Student: How does the starting design sit on its target, a gene transfer agent family protein from Alphaproteobacteria?

Target: MSKGNELCNPARGEVAITLQGRRHVLCPSFAALAAAEAEGKPILALVEEAAEGRTRLSDIAHLFHFCLVADGKERRLTPAELGEAILKSGLAEALAAYRRLLEAALCGDRKEADGG

Starting nanobody: QVQLQESGGGLVQAGGSLRLSCAASGTSGRIVLMGWYRQAPGKEREFVATINRNLNAYYADSVKGRFTISRDNAKNTVYLQMNSLKPEDTAVYYCAVVEMGPAGISSARVYWGQGTQVTVSS

Modelled complex:
Amino acid sequence: MSKGNELCNPARGEVAITLQGRRHVLCPSFAALAAAEAEGKPILALVEEAAEGRTRLSDIAHLFHFCLVADGKERRLTPAELGEAILKSGLAEALAAYRRLLEAALCGDRKEADGG
Amino acid sequence: QVQLQESGGGLVQAGGSLRLSCAASGTSGRIVLMGWYRQAPGKEREFVATINRNLNAYYADSVKGRFTISRDNAKNTVYLQMNSLKPEDTAVYYCAVVEMGPAGISSARVYWGQGTQVTVSS
């Protein structure tokens, strides 16, 4: 799979979430995770906290910011805007989406068992 | 319990090269992510590079073009080739891996190496 304009396959880990009545698609590309880490908390800290049930709202908003799939019609929501939207829409759904996003990104292609 | 064995650190003059290795053993699940982080005196630990099972690698801007991360999935070993070293690369380098079991992120465990000192003299 080439980098750039390529979209993640929905069956492989794209996560949909509704924020304030609007559907958003999150793509857990490795590039998006790396960009999030360069701008914030290390990926390993995010994983540890998620495994222990200690995920912070700010970390969810930050990762969502980088994983949002651009539709070309609207500007990318900032982490602050996402945090507010998550609070208004329900933290529990956002946490579930966040956990699925991390799992999909960390596992990569589920066909890793071919001859490496 | 995953055990990490790091090697390859040391003292090198500016412009030189070092290759770090970290072998993971004792795994009961999949090692889904391997990477390198570093901590310079008086600074917080910072990201250097990570690589997933599909060999997609990502780097901090400060090392891009000079460092190359790679992994051998059969040996559960990650490497960091560090070229064109600068004094600002001086730090303790930590290997880190994420093991994920069948319950997904709830069964994920992060393991850290003890760190290896890299010192770059001018």

Tutor: It rests against helices rich in nonpolar side chains. With both chains numbered sequentially, not by an antibody scheme, the binder's Val32, Leu33 and Met100 meet target Leu106, while its Tyr37, Val110 and Trp112 gather around target Leu44. Binder Ile105 in CDR3 lies against target Val47, Arg99, Leu102 and Glu103, and Tyr58 in CDR2 covers target Phe30. All structures and binding outcomes here are computed estimates, and none has been measured.

Student: What happens with Ile105Met and Val110Lys in the binder?

Tutor: This mutant underperforms the starting design in silico. It has no reliable pose, so its contacts are unknown. Methionine replaces a branched side chain with a flexible one, and lysine brings charge where valine touches target Leu44, Val47 and Glu48. Either could disturb the fit.

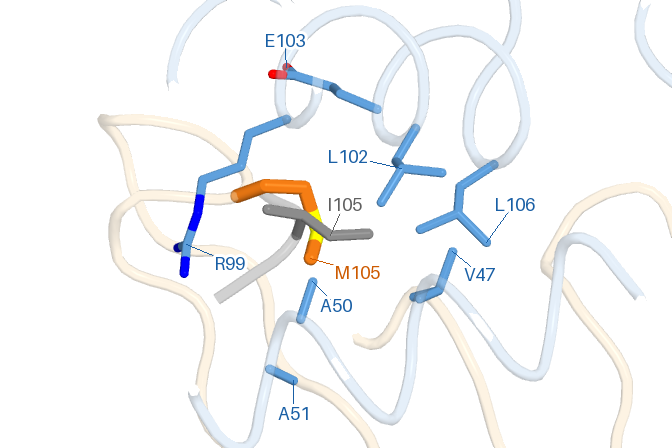
Ile105Met near target Val47, Leu102 and Glu103, with the old side chain gray, the new one orange and target residues blue. These views use one predicted model apiece and draw its polar contacts as dashes; the text follows the consensus of the predictions, so the two can differ.

Student: And Asn56Gln?

Tutor: It is predicted to be tolerated, with no real change. Asparagine only grazes target Phe30, and the longer glutamine settles against the ring, but that contact is not enough to displace the starting design.

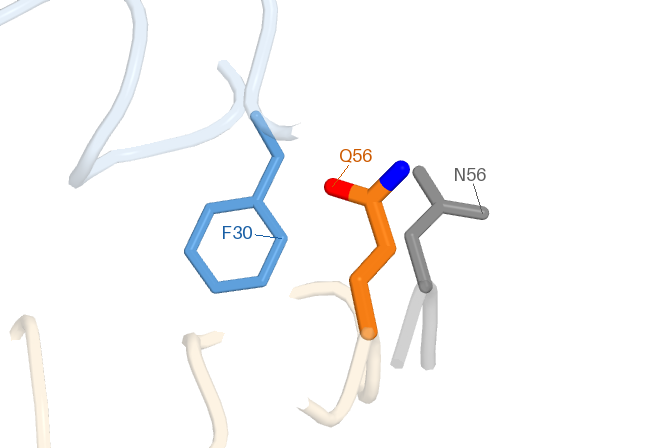
Asn56Gln beside target Phe30.

Student: What about Val32Thr with Arg53Lys?

Tutor: The pair performs about the same in silico. Threonine, shaped much like valine, keeps target Leu106 and adds Cys107. Position 53 trades a faint contact with target Glu112 for one with Cys107, while binder Ser106 loses its hydrogen bond to target Arg99. Neither substitution is kept.

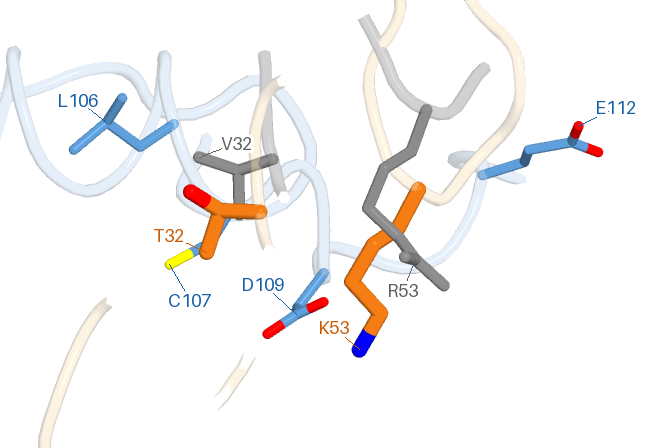
Val32Thr and Arg53Lys near target Leu106, Cys107 and Glu112.

Student: How does Arg53Asn fare?

Tutor: Predicted binding is essentially unchanged, so the starting design stays. Asparagine just brushes target Leu106 and Cys107, and binder Asn56 now leans on target Phe30. Position 53 seems peripheral enough that its positive charge is dispensable.

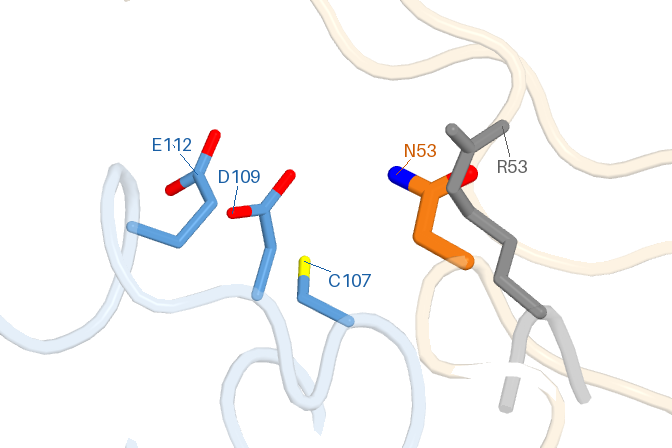
Arg53Asn near target Cys107, Asp109 and Glu112.

Student: What do Tyr58Phe and Ile105Thr do together?

Tutor: They are predicted to be severely damaging, and no dependable pose emerges. Phenylalanine keeps the ring that meets target Phe30 and Ala34 but lacks the hydroxyl. Threonine puts a smaller, polar group where isoleucine fits between target Val47 and Leu102. I suspect that lost packing, though the pairing leaves it unproven.

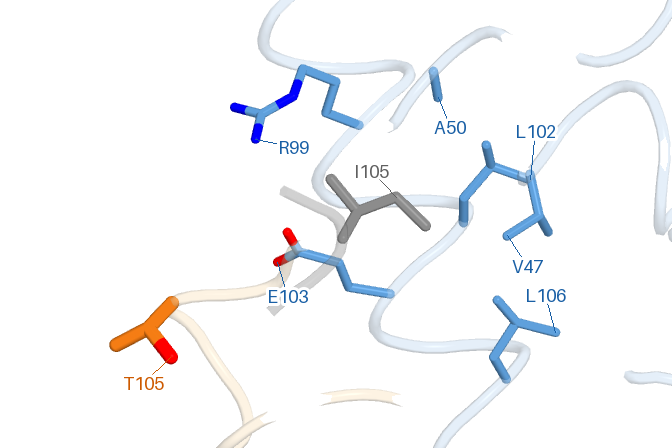
Ile105Thr laid onto the earlier design's pose, among target Val47, Leu102 and Glu103.

Student: And Leu33Pro in the binder's CDR1?

Tutor: It is predicted to impair binding. Leucine lies against target Leu106, whereas the proline mutant cannot be placed with confidence. Proline has less reach and constrains the backbone, so it may both remove packing and distort the loop.

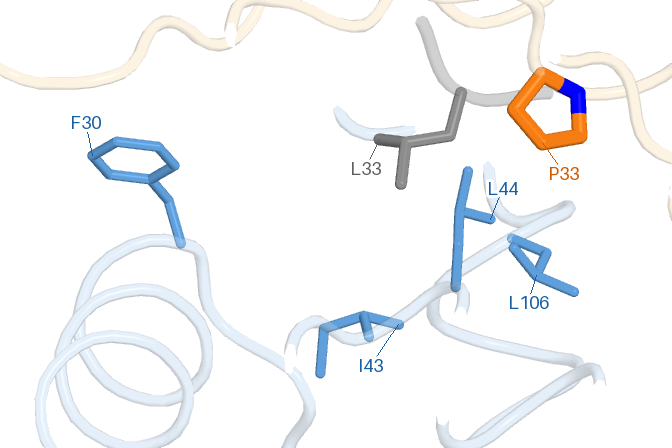
Leu33Pro near target Leu44 and Leu106.

Student: What comes of Asn52Thr with Tyr59Arg?

Tutor: This mutant outperforms the starting design in silico and becomes the running best. Neither original residue has a stable target contact. Thr52 now skims target Leu106 and Gly108, and Arg59 skims Phe30. Meanwhile binder Met100 leaves target Leu106, and binder Ser106 loses its bond to target Arg99. These contacts do not explain the gain.

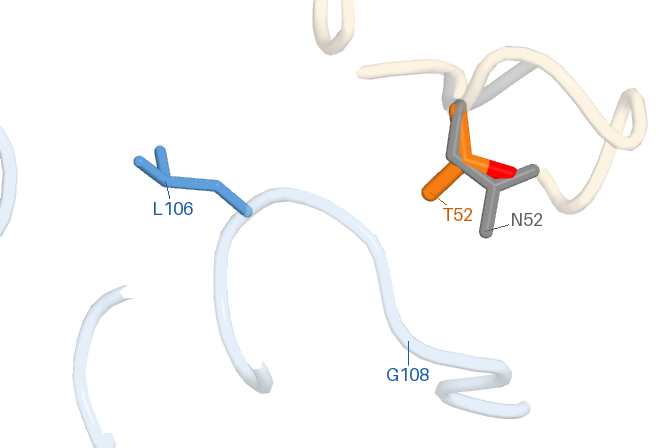
Asn52Thr near target Leu106 and Gly108, with the old binder laid onto the new pose.

Student: From there, what about Asn56Ser and Val98Asp?

Tutor: Predicted binding is badly impaired, with no trustworthy pose. Binder Asn56 hardly reaches target Arg110, but Val98 sits against target Leu44 and Leu106. Burying a carboxylate between leucines is usually costly, which makes aspartate the likelier cause.

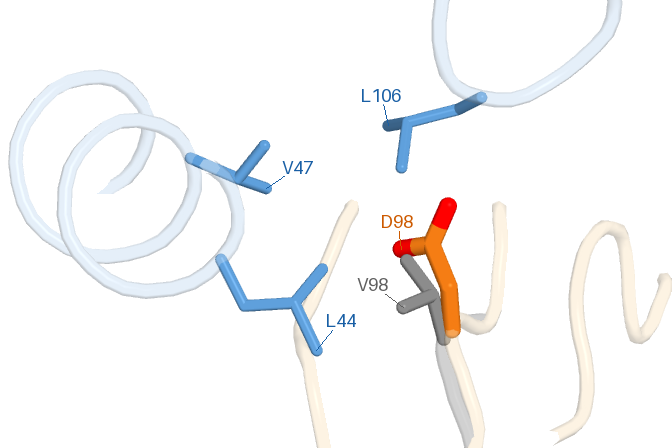
Val98Asp laid onto the earlier design's pose, near target Leu44, Val47 and Leu106.

Student: What does Ala57Val do?

Tutor: It is neutral in silico and is not carried forward. Neither side chain makes lasting contact with the target, so the extra nonpolar bulk apparently has nothing to engage.

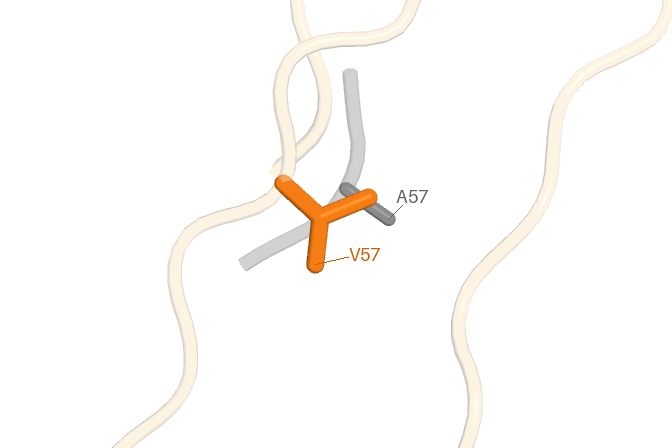
Ala57Val, with no target residue close enough to be drawn.

Student: And Arg59Tyr, a reversal, together with Ala103Gly?

Tutor: The combination is predicted to be tolerated, matching the running best without replacing it. Either residue at 59 only grazes target Phe30, and binder position 103 has no consistent contact before or after. This hints that Thr52 matters more than Arg59 at this stage, although the glycine clouds the comparison.

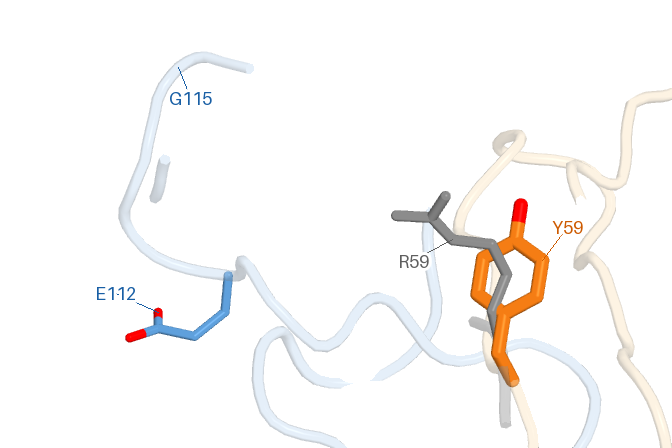
Arg59Tyr near target Glu112 and Gly115.

Student: How do Tyr58Arg and Gly104Asp compare?

Tutor: They underperform the running best in silico. Arginine retains the contact with target Phe30 and adds target Leu33, but gives up the aromatic ring. Aspartate puts a negative charge near target Glu103, which glycine only brushes. Repulsion is a plausible cause, though both substitutions may contribute.

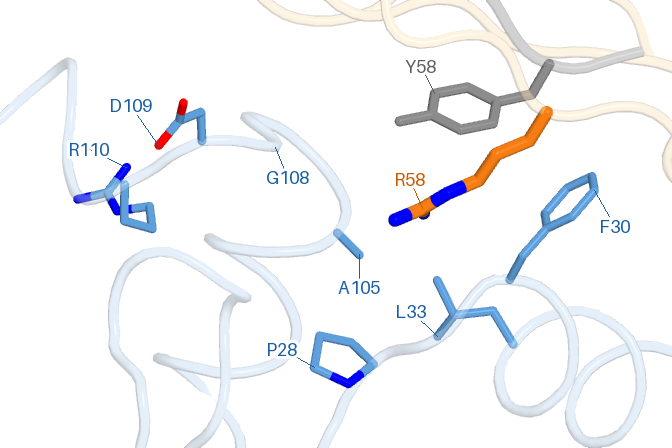
Tyr58Arg near target Phe30, Leu33 and Arg110.

Student: What about Leu33Phe in the binder?

Tutor: It is predicted to improve binding, and this mutant becomes the running best. In the preceding design, leucine makes only glancing contact with target Leu44 and Leu106. Phenylalanine presses against both, and binder Val32 gains contact with Leu106 too. The larger ring probably fills a nonpolar gap, which fits the poor result with proline.

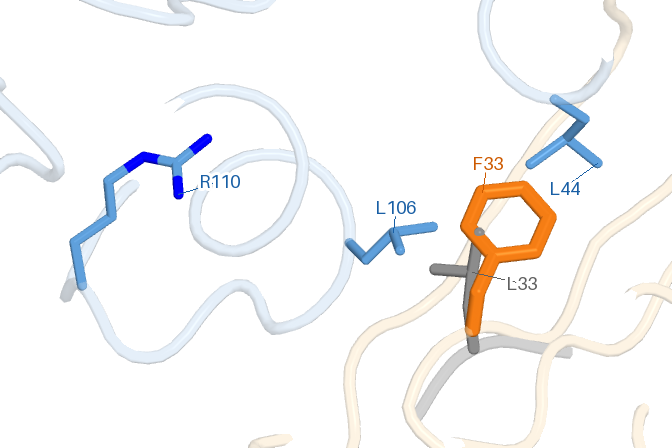
Leu33Phe near target Leu44, Leu106 and Arg110.

Student: What happens with Ala96Tyr and Gly104Trp?

Tutor: This mutant underperforms by a wide margin in silico and lacks a credible pose. The small original residues lie just within reach of target Leu44 and Glu103, respectively. Large rings may not fit there, or the loop may need glycine's flexibility, which aspartate also removes.

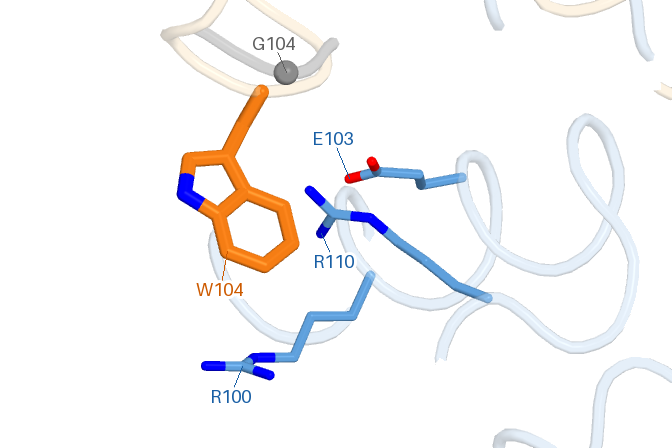
Gly104Trp near target Arg100, Glu103 and Arg110.

Student: And Ala108Val with Val110His?

Tutor: The predicted damage is large, and the pose is again uncertain. Binder Ala108 lightly touches target Val47 and Ala51, while Val110 nestles against Leu44, Val47 and Glu48. Like lysine, histidine is larger and more polar than valine. Position 110 may need a compact nonpolar group, but neither replacement appears alone.

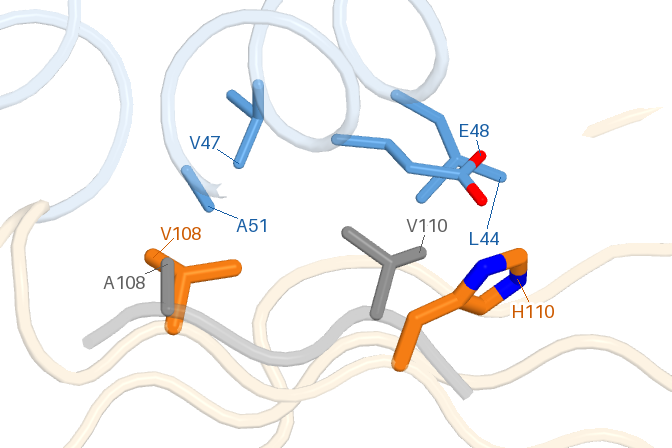
Val110His and Ala108Val near target Leu44, Val47, Glu48 and Ala51.

Student: What do Gly101Ser and Ser106Lys do?

Tutor: Together they are predicted to be advantageous, and both enter the running best. Binder position 101 still has no stable contact, and 106 still only skims target Ala51. The gains lie elsewhere: binder Thr52 and Asn56 form hydrogen bonds to target Asp109, and Ile105 adds target Ala50. A subtle change in CDR3 shape might reseat the binder, but neither substitution can be credited individually.

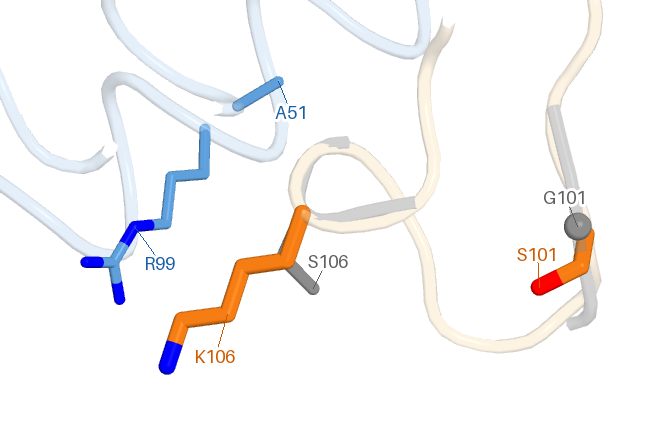
Ser106Lys and Gly101Ser near target Ala51 and Arg99.

Student: What if the aromatic ring moves over, with Val32Phe and Phe33Leu?

Tutor: That is predicted to impair binding. Binder Phe32 keeps target Cys107 and reaches Leu7 and Cys8, but leaves Leu106. Binder Leu33 holds target Leu106 and loses Leu44. The hydrogen bonds from Thr52 and Asn56 to target Asp109 also disappear. The result is consistent with the ring serving best at 33, where it spans both leucines.

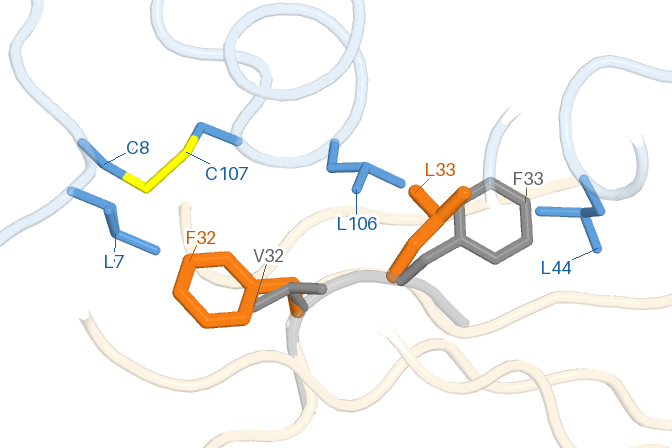
Val32Phe and Phe33Leu near target Leu7, Leu44, Leu106 and Cys107.

Student: How about Ala57Asn with Val98Ile?

Tutor: The mutant strongly underperforms in silico. In the running best, binder Ala57 touches target Gly116 and forms a backbone hydrogen bond with Asp114, and asparagine does neither. Ile98 adds target Leu44 and Val47 to valine's contact with Leu106, but the binder shifts. Its Phe47 leaves target Phe30, and Thr52 and Asn56 release target Asp109. Either substitution could drive that shift, so extra local packing is no guarantee of a better fit.

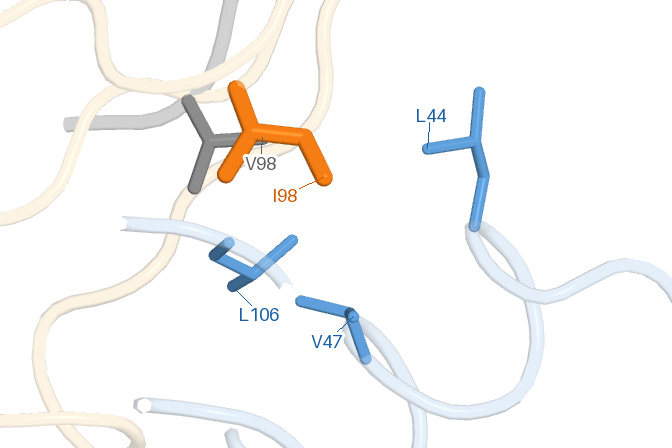
Val98Ile near target Leu44, Val47 and Leu106.

Student: Which design comes out best overall?

Tutor: The one carrying Leu33Phe, Asn52Thr, Tyr59Arg, Gly101Ser and Ser106Lys. It far outperforms the starting design in silico, with moderate confidence in its predicted interface.

Final nanobody: QVQLQESGGGLVQAGGSLRLSCAASGTSGRIVFMGWYRQAPGKEREFVATITRNLNAYRADSVKGRFTISRDNAKNTVYLQMNSLKPEDTAVYYCAVVEMSPAGIKSARVYWGQGTQVTVSS

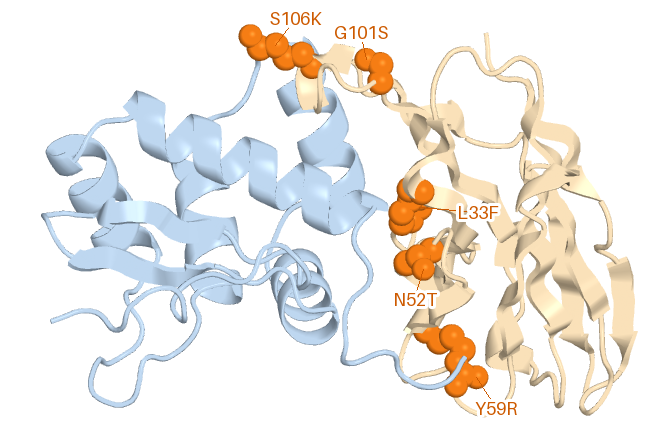
The whole final complex, with the target pale blue, the binder pale orange and side chains that differ from the start as orange spheres.

Student: So what does this target want from a binder?

Tutor: The predictions favor nonpolar cover over target Leu44 and Leu106. Phenylalanine at binder position 33 spans them, and is the only substitution with a predicted gain on its own. Around it, they favor keeping compact valines at 32, 98 and 110, along with Tyr37, Met100 and Trp112. Binder Ile105 supplies branched packing against target Val47 and Leu102, while Phe47 and Tyr58 lay aromatic rings on target Phe30.

At the target's acidic tail, the modelled interface is more polar. Binder Thr52, Asn54 and Asn56 form hydrogen bonds to target Asp109, while the Ala57 backbone and an Arg59 salt bridge engage Asp114. Binder position 53 appears forgiving.

The predictions disfavor proline at 33. More tentatively, since the evidence comes from paired substitutions, they disfavor charge or extra bulk at 98 and 110, replacing Tyr58 or Ile105, large rings at 96 and 104, and an acidic side chain beside target Glu103.